# A minibinder at the edge of a β-sheet

The starting design was a 91-residue minibinder that lay against its target with a strand and a helix. The target was a gamma-butyrobetaine hydroxylase-like N-terminal domain-containing protein from Burkholderiales, possibly one domain of the full protein. All structures and binding effects described here were computed, not measured in a laboratory.

Target sequence: MSDLPQAVELTPAALHLRWPDGAAELPAARLRAVCRCGGCRARAERGEPAPAPAELVDAVPVGRYALNLIFSDGHDRGIYPWTWLRELGPVNAAA

Starting binder sequence: DLAFMNRPPNKIRVELDPKRKEAVINLVYPSPGGALVVIAIFDRGGRLKMRLRMRNPGTLSRRDQRNVRRAARRIVRRYASTFRKFLALLQ

The binder's first strand paired with a target strand, with backbone hydrogen bonds joining binder I12, V14 and L16 to target L10, V8 and Q6, respectively. Binder K11 and R13 both formed salt bridges with target E9.

Along the binder's helix, T82 rested on target V60, K85 on target P61, F86 on target V8, P61 and L67, and L89 on target L4 and R64. The binder's backbone at A88 and Q91 also hydrogen-bonded to that arginine. Each candidate was made from the best design so far, called the parent, and compared with it.

## The paired strand and the loop after it

P18K left predicted affinity about where it had been. Position 18 lay in a binder loop, where neither proline nor lysine kept a steady hold on the target, which probably explains why such different side chains performed alike. The starting design remained the parent.

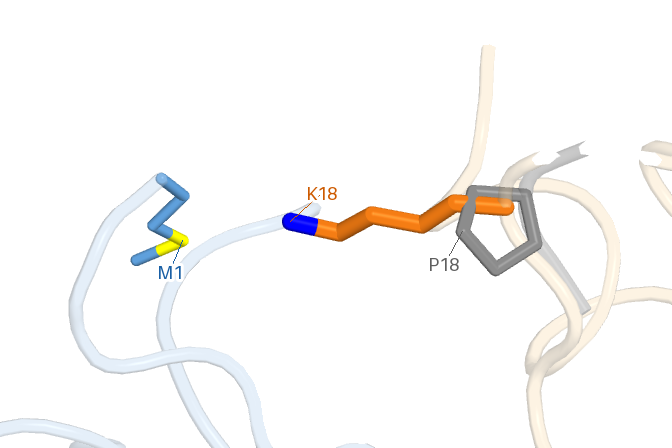
Binder substitution P18K with target M1, showing the old side chain in gray, the new one in orange and the target in blue. In every panel, a dashed line is a polar contact in that particular model; the text goes by what most predictions agree on, which may be fewer bonds.

With I12D/V14M, predicted affinity fell sharply. In the parent, these positions had paired with target L10 and V8, whereas the candidate could not be placed reliably on the target. Aspartate favors strands much less than isoleucine does, and methionine lacks valine's strand-supporting β-branch. Either substitution could have undermined the pairing.

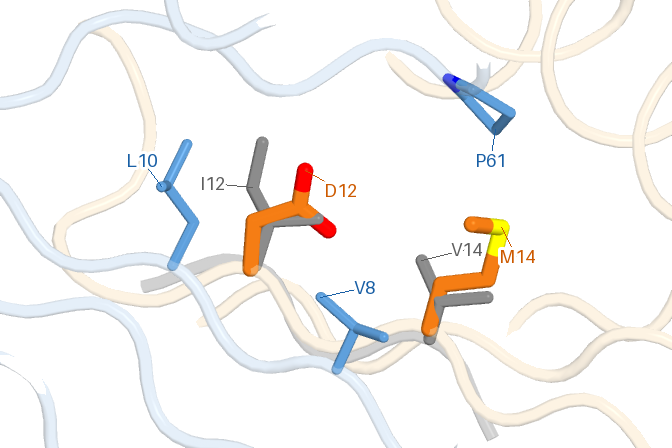
I12D/V14M laid onto the parent's pose, with target V8, L10 and P61.

I12V/V14D came out far behind in the prediction. The pairing with target L10 and V8 again gave way to an uncertain placement. Valine closely resembles isoleucine, so the likelier culprit was aspartate, a charged residue opposite the nonpolar target V8, although neither substitution was tested alone.

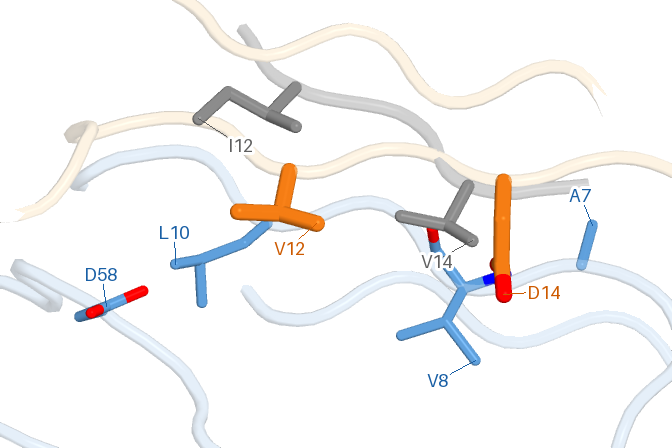
I12V/V14D with target A7, V8, L10 and D58.

## The helix face and the strand beside it

L89P was predicted to weaken binding. Leucine had lain against target L4 and R64, while proline kept only the arginine. Binder K85 also lost target P61, binder F86 lost target L67, and binder A88 lost its hydrogen bond. Proline has a shorter reach and no backbone amide hydrogen, so it may have disturbed the end of the helix. New contacts, including a salt bridge from binder E15 to target R18, did not compensate.

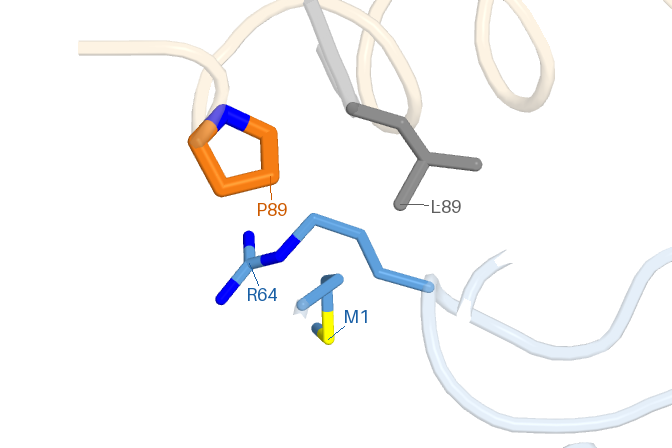
L89P with target M1 and R64, the parent binder laid onto the new pose.

For V14L/L89Y, the predicted effect was strongly negative. Binder L14 retained the backbone bond to target V8, but Y89 packed against target R64 without the old contact to target L4. The binder shifted, bringing its I12 against target L10 and D58 while its T82, K85 and F86 left target V60, P61 and V8, respectively. The added bulk may have unseated the helix, though the blame could not be divided between the substitutions.

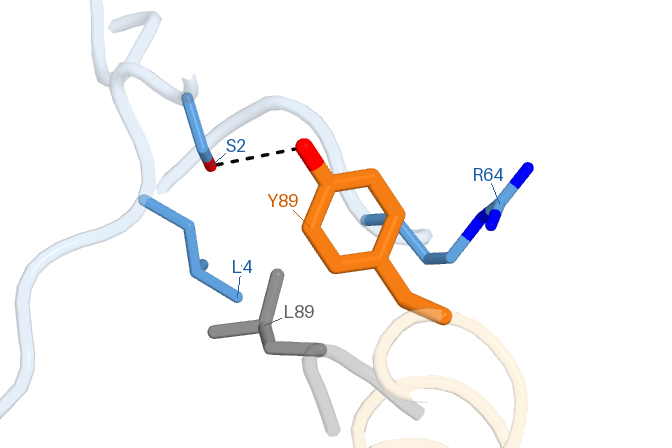
L89Y with target S2, L4 and R64, the parent binder laid onto the new pose.

F86M underperformed in silico by a wide margin. The phenylalanine ring had sat among target V8, P61 and L67, whereas methionine merely grazed target L4. The binder moved, losing the contacts of T82, K85 and A88, and a new salt bridge from its R78 to target D58 did not rescue it. Hydrophobicity alone thus seemed insufficient: a broad, rigid ring probably seated the helix in a way that a flexible chain could not.

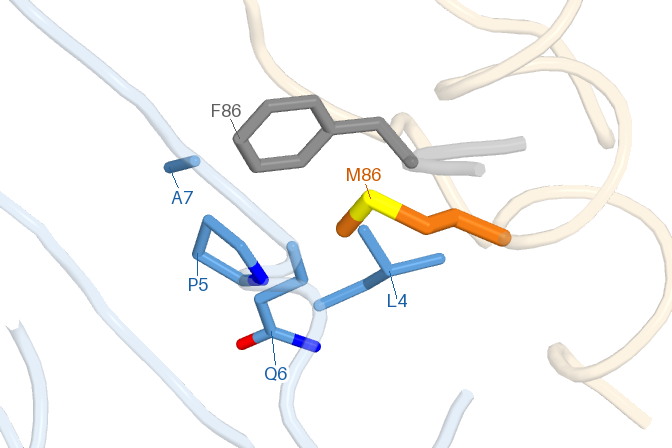
F86M with target L4, P5, Q6 and A7, the parent binder laid onto the new pose.

L16R/K85V was predicted to weaken binding greatly. Binder R16 preserved the backbone bond to target Q6, but V85 gave up lysine's packing against target P61 and only brushed target G63. Binder F86 lost target L67, and both A88 and Q91 let go of target R64. Valine is short and poorly suited to helices, which might explain the loosening, but the new charge on the strand could also have contributed.

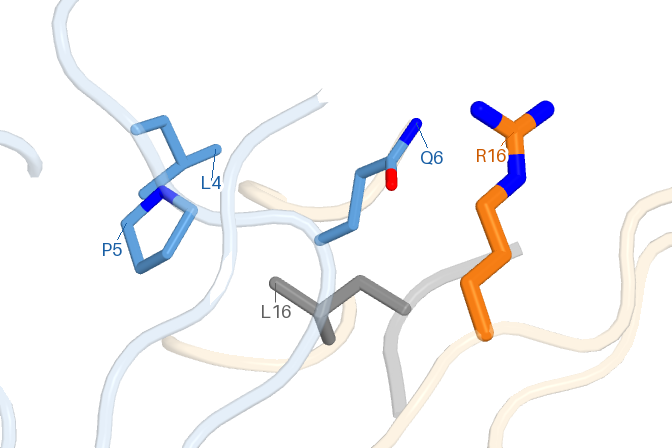
L16R with target L4, P5 and Q6.

T82Y finished level with the parent in the prediction and was not kept. Threonine had packed against target V60. Tyrosine did too, while also leaning on target D58 and hydrogen-bonding to it and to the backbone of target A59. Packing increased elsewhere, but binder F86 lost target V8 and L67, and binder A88 lost its hydrogen bond. The gains and losses apparently cancelled.

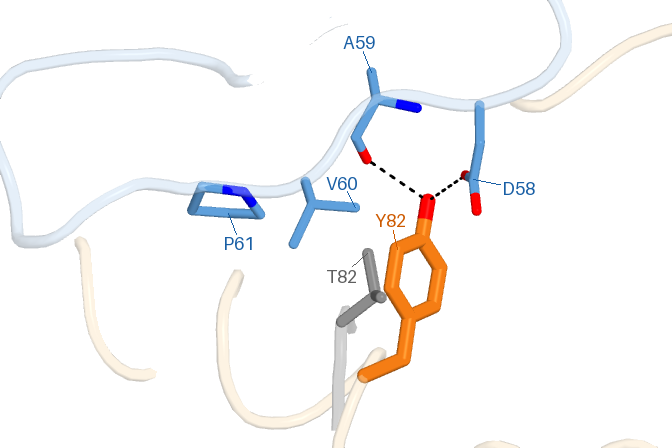
T82Y with target D58, A59, V60 and P61.

Predicted affinity fell steeply with I12G/F86N. The original residues had paired with target L10 and covered the hydrophobic patch around target P61, and without them no dependable pose emerged. Glycine makes a strand more flexible, and polar asparagine is a poor match for a nonpolar surface, so both parts of the interface may have suffered together.

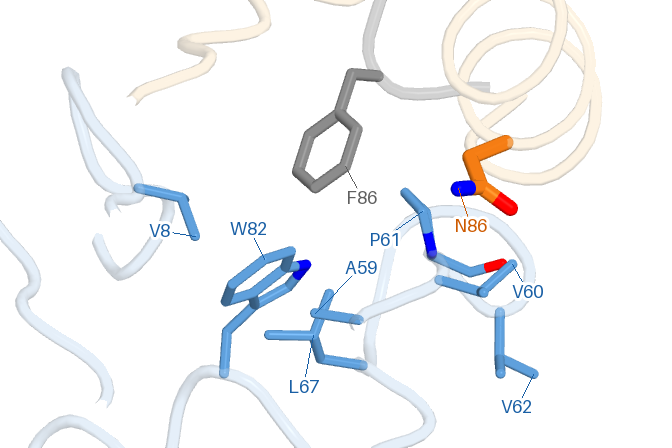
F86N laid onto the parent's pose, with target V8, A59, V60, P61, V62, L67 and W82.

## Along the strand and at the C-terminus

The predicted effect of N10Y was neutral. At the start of the binder's strand, asparagine and tyrosine alike only skimmed target L10, T11 and P12. Binder I12, L16 and L89 picked up some packing, but the ring itself seemed to find little to settle against. The substitution was not carried forward.

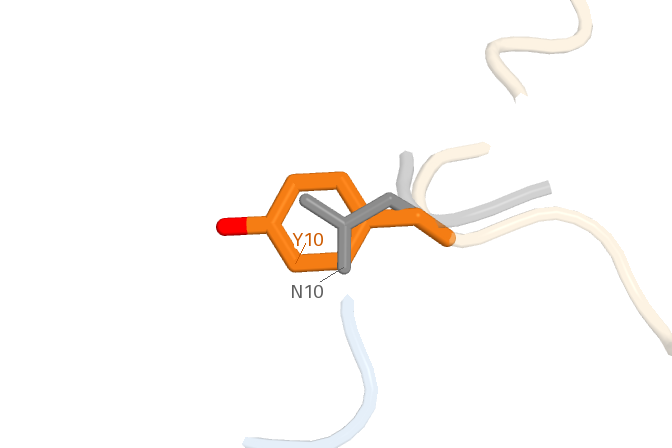
N10Y on the binder, with no target residue near enough to be drawn.

L16P/Q91H underperformed severely in silico. Binder L16 had paired with target Q6, and the backbone of Q91 had bonded to target R64, but the candidate had no trustworthy placement. Proline cannot donate a backbone hydrogen bond and tends to distort paired strands. That made it the more plausible cause, although a contribution from histidine was not excluded.

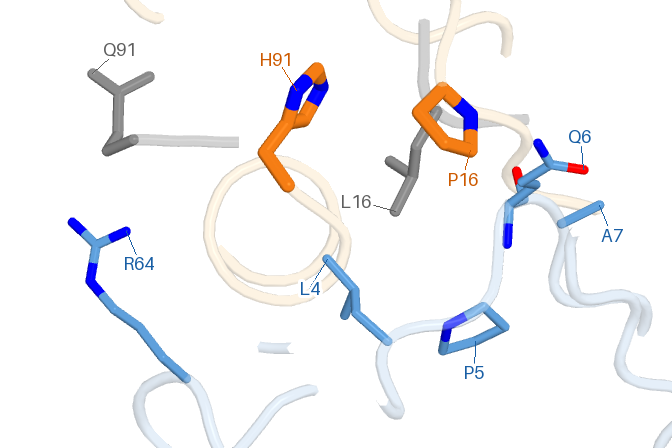
L16P/Q91H laid onto the parent's pose, with target L4, P5, Q6, A7 and R64.

K11E/R13T came out behind in the prediction. Binder E11 still lay against target E9 and T11, and binder T13 against target E9, but the salt bridges were gone and the new glutamate sat close to the target's own. Because the packing survived, the cost was probably electrostatic, arising from lost attraction, added repulsion or both.

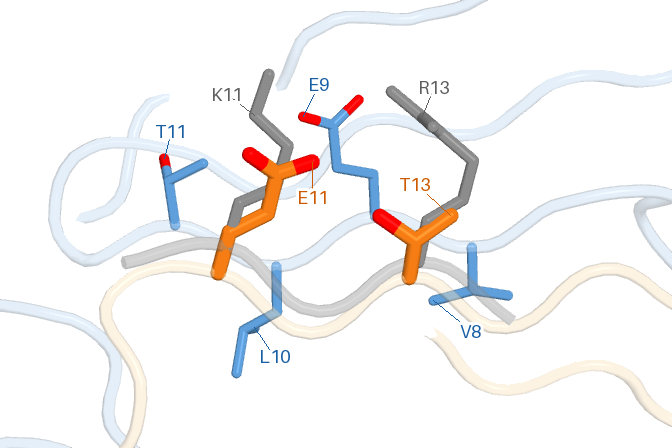
K11E/R13T with target V8, E9, L10 and T11.

A88K made no appreciable difference to predicted binding. Position 88 held target R64 through its backbone, which lysine supplied as well as alanine, so the side chain seemed to matter little. Binder L89 gained a contact with target P61 without evident benefit. The parent was still the starting design.

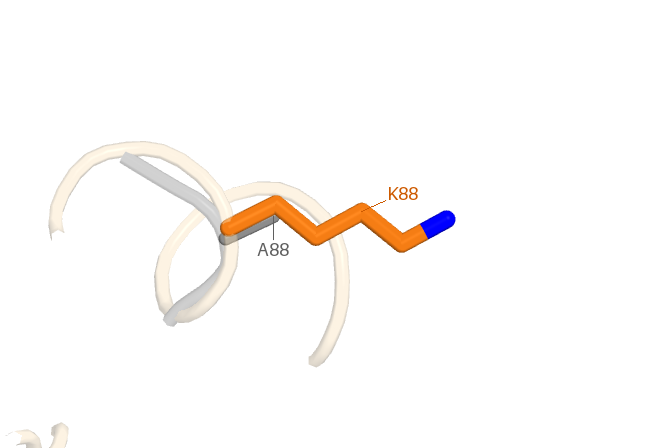
A88K on the binder, with no target residue close enough to appear.

## Around target D58, E9 and V60

Y79K was predicted to strengthen binding greatly, and this candidate became the parent. In the binder's helix, tyrosine had scarcely reached target D58, whereas lysine formed a salt bridge with it. A flexible, positively charged side chain suits such a carboxylate, and this pairing probably drove the gain. Binder I12 also settled against target L10 and D58, and binder L89 against target P61. The improvement came even though binder K11 lost its salt bridge to target E9 and binder F86 lost target V8.

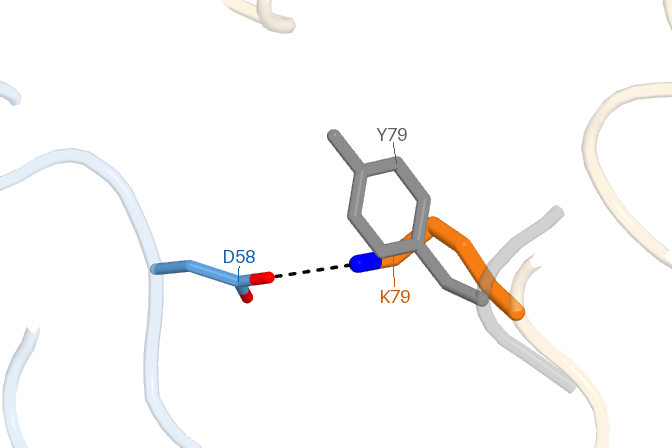
Y79K with target D58.

Added to that parent, R13H/E15D came out ahead in the prediction, and both substitutions were carried forward. Histidine stayed packed against target E9 and replaced arginine's salt bridge with a hydrogen bond. Aspartate, like the glutamate before it, made only glancing contact with target Q6, A7 and R18, while binder L16 gained packing against target Q6. The shorter side chains may have let the strand fit more snugly, but the contacts did not reveal which deserved the credit.

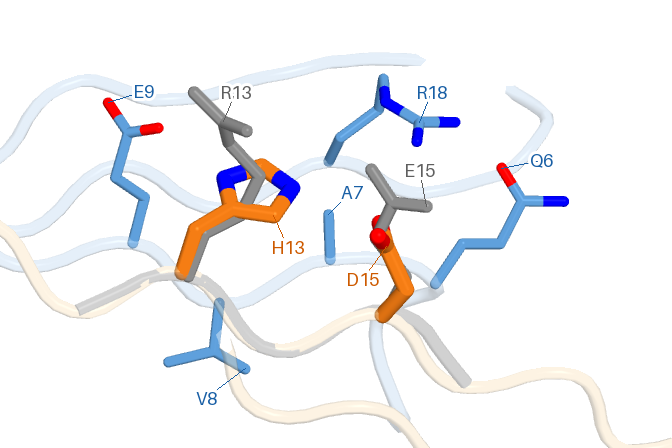
R13H/E15D with target Q6, A7, V8, E9 and R18.

T82I/L90I roughly matched the new parent in silico and was not adopted. Binder I82 rested on target V60 as threonine had, suggesting that the hydroxyl was dispensable. Position 90 stayed peripheral, lightly touching target L4 and now R64 as well. Binder D15 gained a salt bridge to target R18 and binder L89 reached target W82, while binder L16 lost its packing against target Q6.

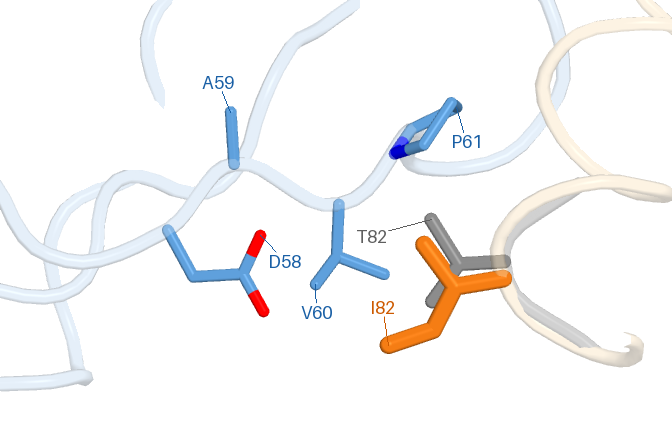
T82I with target D58, A59, V60 and P61.

## The whole interface

The best design carried R13H/E15D/Y79K. It came out far ahead of the starting design in the prediction, with a confidently modelled interface.

Final binder sequence: DLAFMNRPPNKIHVDLDPKRKEAVINLVYPSPGGALVVIAIFDRGGRLKMRLRMRNPGTLSRRDQRNVRRAARRIVRRKASTFRKFLALLQ

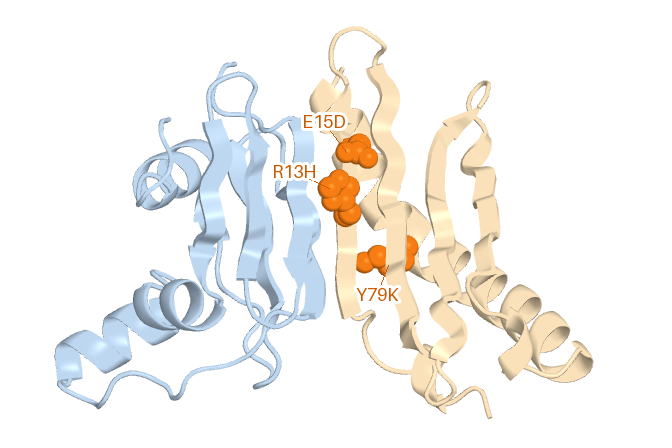
The final complex, with the target in pale blue, the binder in pale orange and the side chains of R13H/E15D/Y79K as orange spheres.

The predictions favored an intact binder strand, with I12, V14 and L16 pairing their backbones with target L10, V8 and Q6. Candidates that put aspartate, glycine or proline into these positions all lacked a reliable pose, though each carried another substitution too. Facing target E9, the preferred combination was lysine at binder position 11 and a hydrogen-bonding histidine at 13, accompanied by aspartate at 15. An acid at position 11 appeared best avoided.

On the binder's helix, the clearest preferences were for a positive charge at 79, opposite target D58, and for phenylalanine at 86, against target P61 and L67, where even methionine fell far short. The predictions also favored keeping the long K85 against target P61 and L89 against target L4, P61 and R64, with no proline at 89. Binder positions 10, 18, 82, 88 and 90 tolerated the substitutions tried. Overall, the modelled target favored a regular paired strand beside a helix with an aromatic anchor and a lysine to meet target D58.